# A nanobody against a DUF1670 domain-containing protein

The target was a DUF1670 domain-containing protein from Bacillota: MNQVFRKHGAPGLYHDIGPSISHKAWIVSIYLEYKTYSEIARTTRHSTTSIKRYIMDFARVVLCIQKGLSLTETAHIAGISERLAREYAGLYLRYNTPEHAERLQDLITKASRNVAGQEQKGGLAVS

The starting nanobody, numbered sequentially rather than by an antibody scheme, was: QVQLQESGGGLVQAGGSLRLSCAASGNTDSIEIMGWYRQAPGKEREFVAAITREGHTAYADSVKGRFTISRDNAKNTVYLQMNSLKPEDTAVYYCASDLGSYWGQGTQVTVSS

A model of the two together, with the target as the first chain:
Amino acid sequence: MNQVFRKHGAPGLYHDIGPSISHKAWIVSIYLEYKTYSEIARTTRHSTTSIKRYIMDFARVVLCIQKGLSLTETAHIAGISERLAREYAGLYLRYNTPEHAERLQDLITKASRNVAGQEQKGGLAVS
Amino acid sequence: QVQLQESGGGLVQAGGSLRLSCAASGNTDSIEIMGWYRQAPGKEREFVAAITREGHTAYADSVKGRFTISRDNAKNTVYLQMNSLKPEDTAVYYCASDLGSYWGQGTQVTVSS
Repeated sequence: MNQVFRKHGAPGLYHDIGPSISHKAWIVSIYLEYKTYSEIARTTRHSTTSIKRYIMDFARVVLCIQKGLSLTETAHIAGISERLAREYAGLYLRYNTPEHAERLQDLITKASRNVAGQEQKGGLAVS
Repeated sequence: QVQLQESGGGLVQAGGSLRLSCAASGNTDSIEIMGWYRQAPGKEREFVAAITREGHTAYADSVKGRFTISRDNAKNTVYLQMNSLKPEDTAVYYCASDLGSYWGQGTQVTVSS
């Protein structure tokens, strides 16, 4: 219970996150609670560029889970460690509720578009 | 380090029910997420359902409302209750820990029309 109440507190204490959640997973959880990028940046002292990257990595993990990919495949596709991919999977299951459905679907949709766009750009890229 | 053993598969008529079980043994204290995946012949493996140690769940859209995942942490066992089964649910069902860190051997579910 104390960990939930500290989401909005002083995030500078990495060891206070505990073994089940990293600072990246903590940032994603704040986003899933419908905070804006600006609010998250102020609270966590991370740039909006980093926050957007963490959120997109999370969305890619969700897409991989929905497609039935293994943890190793998921981590590789998302470009993150297996430990972080597992943490993101836990967040997905925790926030897969009616209250959070709108935000989850929005980020999944955005991640699907980015994968499609990258495939098109990859076919036309400098190489 | 972790072994997963599925049971409960079989042949069932459409509209019927089956309950799958997966018992975990070995170094089970580290398992955060237990789940089920399935693979039909000629198709890629797909996600079915997962559950955290705390009881949070997720389901594939194709099974939502018909399948229920549950977990007994004391027995290190996860269950998949499958109701209103359809021929398209026919597949080998695999238990997985932490999204596939460890996999069971699979159990066949066949739904006849």

All structures and changes in binding described here were predicted, not measured.

## Nonpolar side chains in CDR3 and CDR1

The first variant carried Leu99Trp in the binder's CDR3. In the starting design, the initial reference, Leu99 lay against target Ile65, Leu71 and Ala89 and shared a backbone hydrogen bond with Leu71. Predicted affinity decreased sharply. No reliable model of the complex emerged, but the indole ring may have been too large for the site.

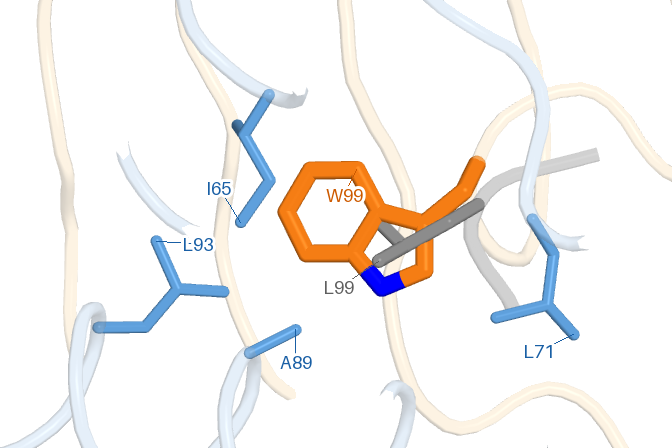
Leu99Trp is shown with the old side chain in gray, the new one in orange, and target Ile65, Leu71, Ala89 and Leu93 in blue. Each close-up shows one of several predicted models, with close polar atoms joined by dashes; some don't hold up in repeat predictions, and the text doesn't count them.

Ile33Ser replaced a CDR1 side chain that rested on target Ala89. The variant ranked lower than the reference. Its placement was uncertain, though a small polar serine would plausibly cover a methyl group less well than isoleucine.

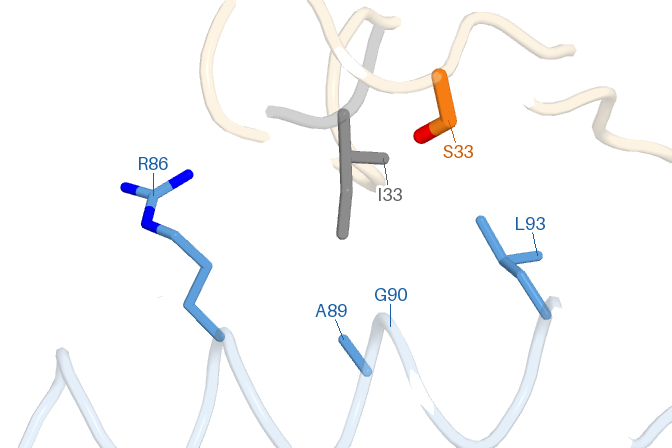
Ile33Ser is shown with target Arg86, Ala89, Gly90 and Leu93.

## CDR2 beside target Leu93

Ala58Met lengthened a binder residue that sat against target Tyr92 and Leu93. The modelled interaction got weaker. With no dependable binding geometry, there were no new contacts to explain why.

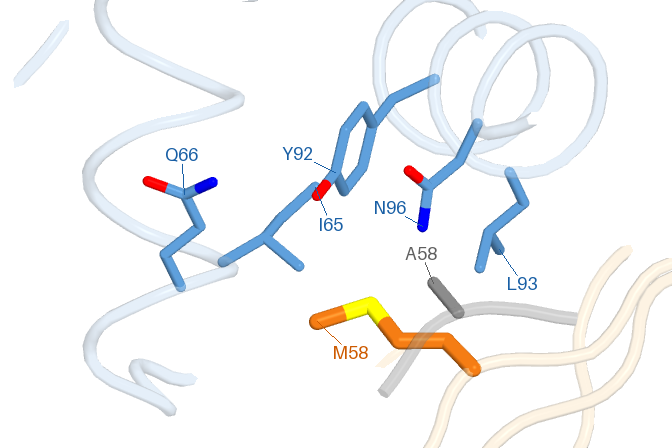
Ala58Met appears with target Ile65, Gln66, Tyr92, Leu93 and Asn96.

Next door, Thr57His changed a residue that only grazed target Leu93 and Asn96. Predicted affinity increased greatly, and this variant became the reference. The histidine touched the same residues just as lightly, while binder Phe47 lost its packing against target Gln66, so the contacts did not account for the gain.

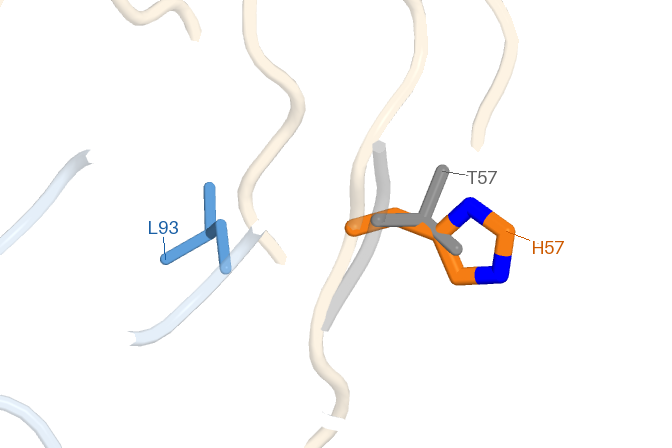
Thr57His is drawn beside target Leu93.

## CDR3 and its neighboring loops

One variant combined Thr52Ser and His57Asp in CDR2 with Leu99Gly and Ser101Arg in CDR3. Binder Thr52 had leaned on target Leu93 and Leu99 on the patch around target Leu71, while His57 brushed target Leu93 and Asn96, and Ser101 brushed Leu71. Predicted binding was much weaker. The nanobody adopted another orientation, in which Ser52 and Asp57 had no lasting contacts, the Gly99 backbone hydrogen-bonded to target Tyr92 and Asn96, and Arg101 skimmed target Lys67 and Gly68. Removing the leucine may have contributed, but its effect was not isolated.

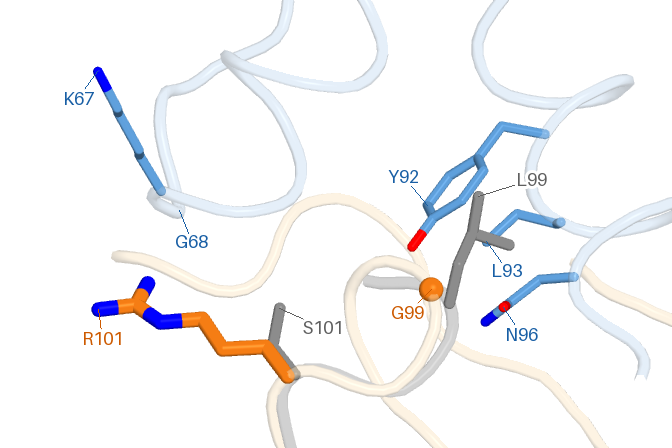
Leu99Gly and Ser101Arg are shown near target Lys67, Gly68, Tyr92 and Asn96, with the old binder superimposed on the new pose.

Leu99Thr put a shorter, polar side chain where leucine met target Ile65, Leu71 and Ala89. The mutation was predicted to destabilize the complex. The binder shifted, returning Phe47 to target Gln66, but Thr99 made only glancing contact with target Ile65, Leu69, Ser70 and Leu71 and lacked the backbone hydrogen bond. Nonpolar packing here probably helped to hold the two backbones together.

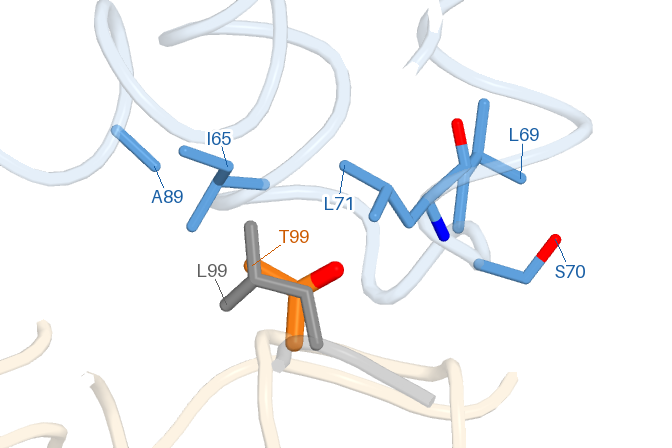
Leu99Thr is shown among target Ile65, Leu69, Ser70, Leu71 and Ala89.

Ile33Val, Ile51Glu, Thr52Ser and Leu99Gly together altered all three loops. In the reference, Ile33 covered target Ala89 and Leu93, Thr52 met Leu93, Ile51 grazed it, and Leu99 occupied its usual patch. The variant ranked far lower. In a shifted complex, Val33 and Ser52 lay on target Leu93, Glu51 hardly reached it, and Gly99 just brushed target Leu69. Framework Tyr37 and Phe47 gained hydrogen bonds to target Ile65 and Gln66, respectively, but binder Arg45 lost its hydrogen bond to target Gly68 and its salt bridge with Glu73. The losses apparently outweighed the gains.

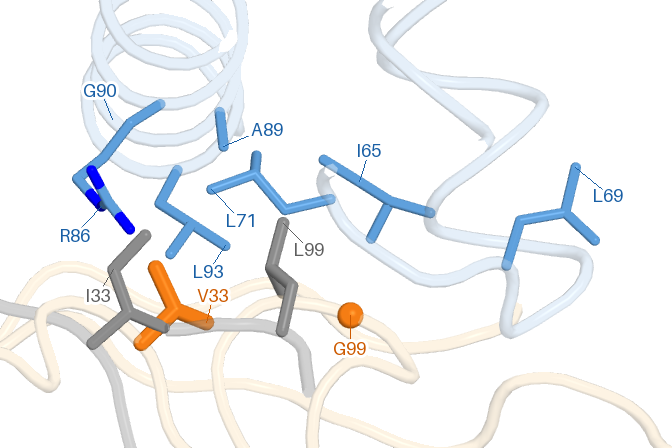
Leu99Gly and Ile33Val appear with target Ile65, Leu69, Leu71, Ala89 and Leu93.

Another variant joined Ala58Gly to the CDR3 mutations Asp98Gly, Leu99Thr and Ser101Phe. Ala58 had contacted target Tyr92 and Asp98 target Arg86, while Leu99 gripped the patch around target Leu71 and Ser101 skirted it. The modelled interaction got much weaker. The binder could not be placed with confidence. Leu99Thr had been unfavorable alone, and the glycines may have added a cost by loosening the loops.

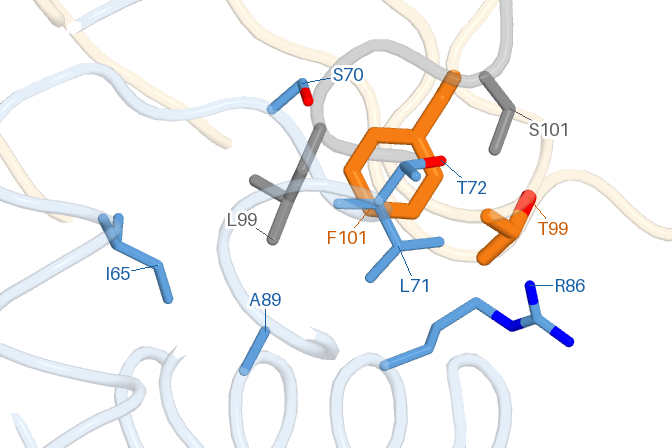
Leu99Thr and Ser101Phe are overlaid on the earlier design's pose, near target Ile65, Leu71, Arg86 and Ala89.

## Around target Tyr92 and Asn96, and the edge of CDR3

Tyr59Val removed a CDR2 ring that made marginal contact with target Asn96. Predicted binding was stronger, and the mutation joined His57 in the reference. Val59 had no persistent contact with the target, so the interface offered no direct explanation.

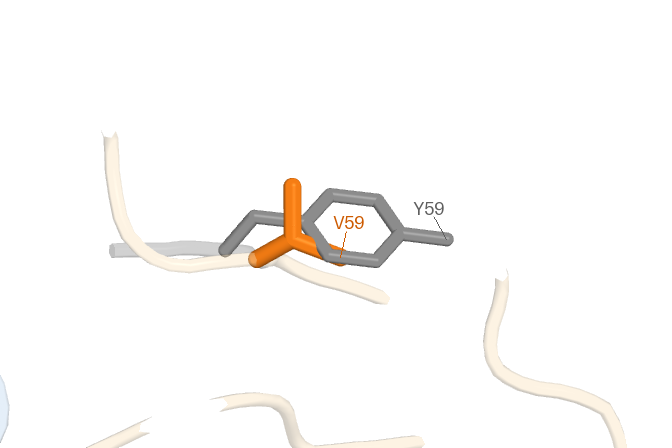
Tyr59Val is shown with no target residue close enough to be drawn.

Ala58Ile enlarged a binder side chain that now rested against target Tyr92 and Asn96. Predicted affinity decreased steeply. Ile58 reached target Leu93 as well, and binder Asp98 gained contact with target Arg86. However, binder Ile33 and Ala50 lost their packing on Leu93, and the His57 backbone lost a hydrogen bond it had by then formed to target Asn96. In this setting, the added bulk seemed to displace neighboring contacts.

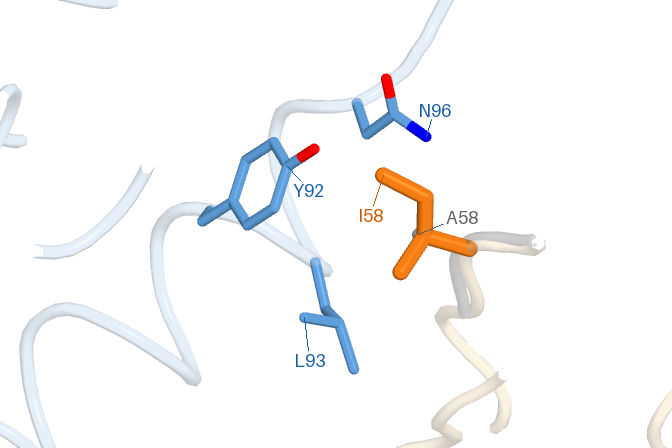
Ala58Ile is drawn with target Tyr92, Leu93 and Asn96.

Ala58Ile was then combined with Ala50Phe, Thr52Asn and Ser101Thr. Ala58 had adjoined target Tyr92 and Asn96, Ala50 and Thr52 had lain on target Leu93, and Ser101 had grazed target Leu71. This variant ranked higher, and all four mutations passed into the reference. Ile58 again met target Tyr92, Leu93 and Asn96, whereas Phe50 and Asn52 only skimmed Leu93, and Thr101 brushed target Leu71 and Arg86. Binder Tyr37 gained a hydrogen bond to the backbone of target Leu69, and Phe47 lost its packing on target Ile65. The accompanying mutations apparently accommodated or offset the isoleucine, though none could be credited individually.

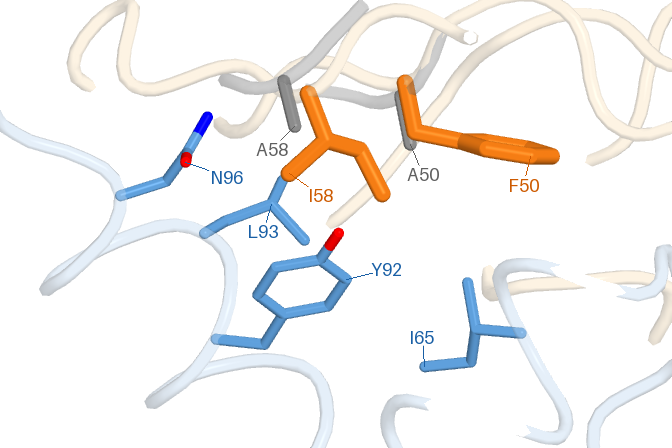
Ala58Ile and Ala50Phe are shown with target Ile65, Tyr92, Leu93 and Asn96.

Thr101Val exchanged a hydroxyl for a methyl group where CDR3 lightly touched target Leu71 and Arg86. Predicted binding was essentially unchanged, and the reference kept threonine. Valine made the same faint contacts, suggesting that the hydroxyl mattered little.

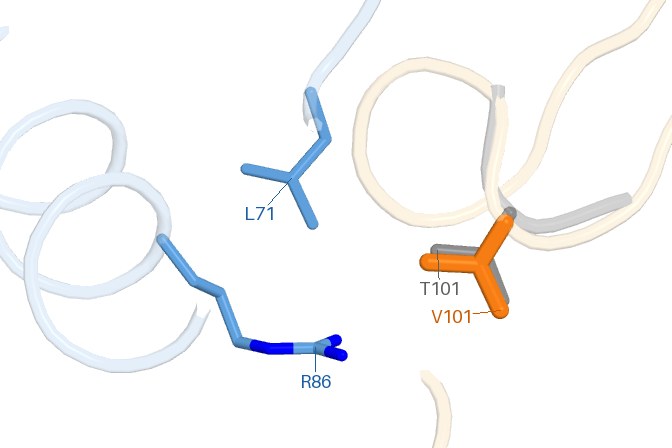
Thr101Val appears beside target Leu71 and Arg86.

Ile51Tyr, Asn52Ile, His57Gln and Ile58Val were introduced together in CDR2. Ile51 and Asn52 had brushed target Leu93, the His57 backbone had bonded to target Asn96, and Ile58 had spanned target Tyr92, Leu93 and Asn96. The set was predicted to destabilize the complex severely. The nanobody docked differently, with Ile52 on target Arg86, Val58 grazing target Gly90, Leu93 and Arg94, and no stable partner for Tyr51 or Gln57. Losing the loop's hold near target Asn96 was a plausible cause.

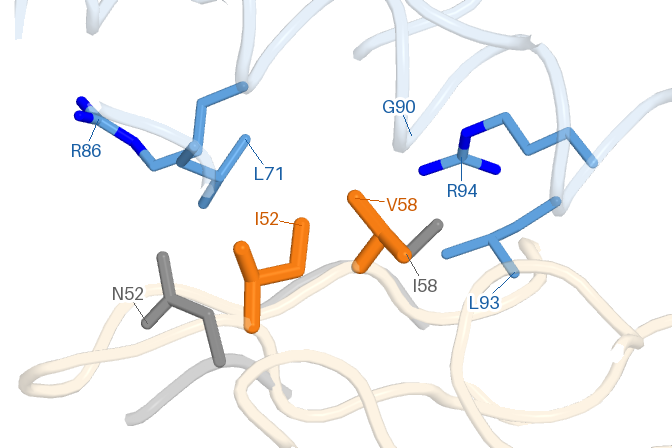
Ile58Val and Asn52Ile are shown near target Arg86, Gly90, Leu93 and Arg94, with the old binder superimposed on the new pose.

## Side-chain shape near target Leu71 and Ala89

Leu99Ile moved the branch point of the CDR3 side chain that lay against target Ile65 and Leu71. The variant ranked about level with the reference, which retained leucine. Ile99 contacted target Ser70 and Leu71 and preserved the backbone hydrogen bond, although binder Ile33 came away from target Ala89. An aliphatic residue of the same size seemed sufficient.

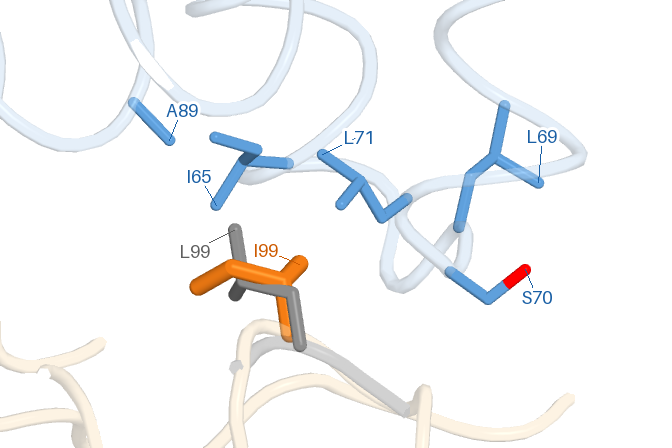
Leu99Ile is drawn among target Ile65, Leu69, Ser70, Leu71 and Ala89.

Ile33Leu made the reverse exchange in CDR1, where isoleucine bridged target Ala89 and Leu93. Predicted affinity decreased. Leu33 held only the Leu93 contact, so isoleucine's branch near the backbone was probably better placed to cover Ala89.

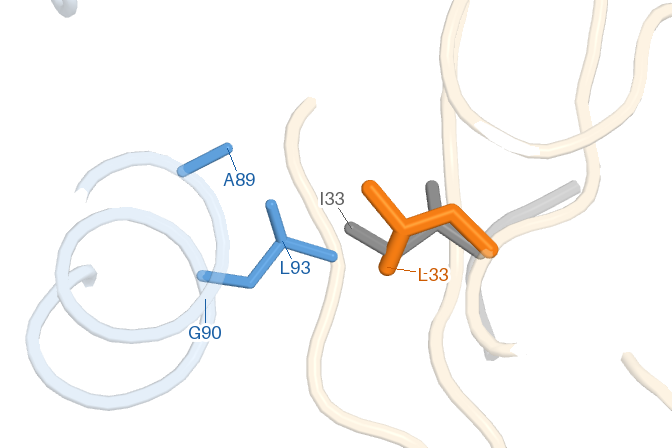
Ile33Leu is shown with target Ala89, Gly90 and Leu93.

Ile33Val, Ile58Val, Leu99Asp and Thr101Ile came as a group. Binder Ile33 and Ile58 had flanked target Leu93, Leu99 had engaged target Ile65 and Leu71, and Thr101 had skimmed target Leu71 and Arg86. Predicted binding was far weaker. In a rearranged complex, Val33 met target Leu93 and Arg94, and Val58 met target Leu71, Ala89 and Leu93. Asp99 scarcely reached target Ile17 and Arg94, and Ile101 only grazed Ile17. A carboxylate would be costly to bury in the leucine's former site, although the other mutations could also have contributed.

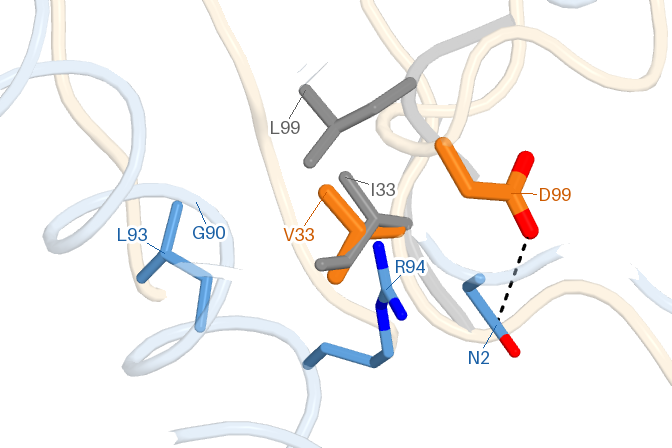
Leu99Asp and Ile33Val are shown near target Asn2, Gly90, Leu93 and Arg94, with the old binder superimposed on the new pose.

## The interface as a whole

The best design carried Ala50Phe, Thr52Asn, Thr57His, Ala58Ile, Tyr59Val and Ser101Thr. It ranked far higher than the starting nanobody, and its interface was modelled with confidence.

Its sequence was: QVQLQESGGGLVQAGGSLRLSCAASGNTDSIEIMGWYRQAPGKEREFVAFINREGHHIVADSVKGRFTISRDNAKNTVYLQMNSLKPEDTAVYYCASDLGTYWGQGTQVTVSS

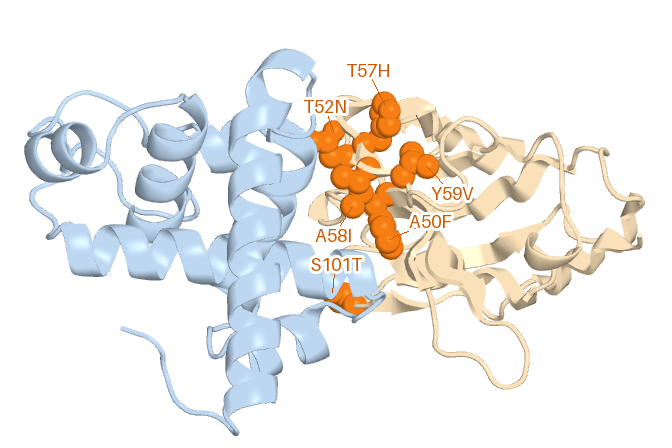
The final complex is shown with the target in pale blue, the binder in pale orange, and side chains that differ from the start as orange spheres.

The predictions favored closely fitting aliphatic side chains on two nonpolar patches of the target. At binder position 99, that meant leucine or isoleucine against target Leu71, with the backbone hydrogen bond intact. At position 33, it meant isoleucine across target Ala89 and Leu93.

In CDR2, the models preferred His57 and Val59, for reasons the contacts left unclear. They favored Ile58, against target Tyr92, Leu93 and Asn96, only in company with Phe50, Asn52 and Thr101. Position 101 accepted valine about as well as threonine.

Several binder residues supported the final interface but were never varied. His56 lay on target Leu93 and Arg94, and Phe47 on target Gln66. Tyr37 and Arg45 hydrogen-bonded to the target backbone at Leu69 and Gly68, respectively, and Arg45 also paired with target Glu73.

The predictions disfavored tryptophan or threonine at binder position 99, serine or leucine at 33, and enlarging Ala58 on its own. Every combination that replaced Leu99 with a small or charged residue ranked far lower, as did every variant that moved the nanobody into a different binding orientation.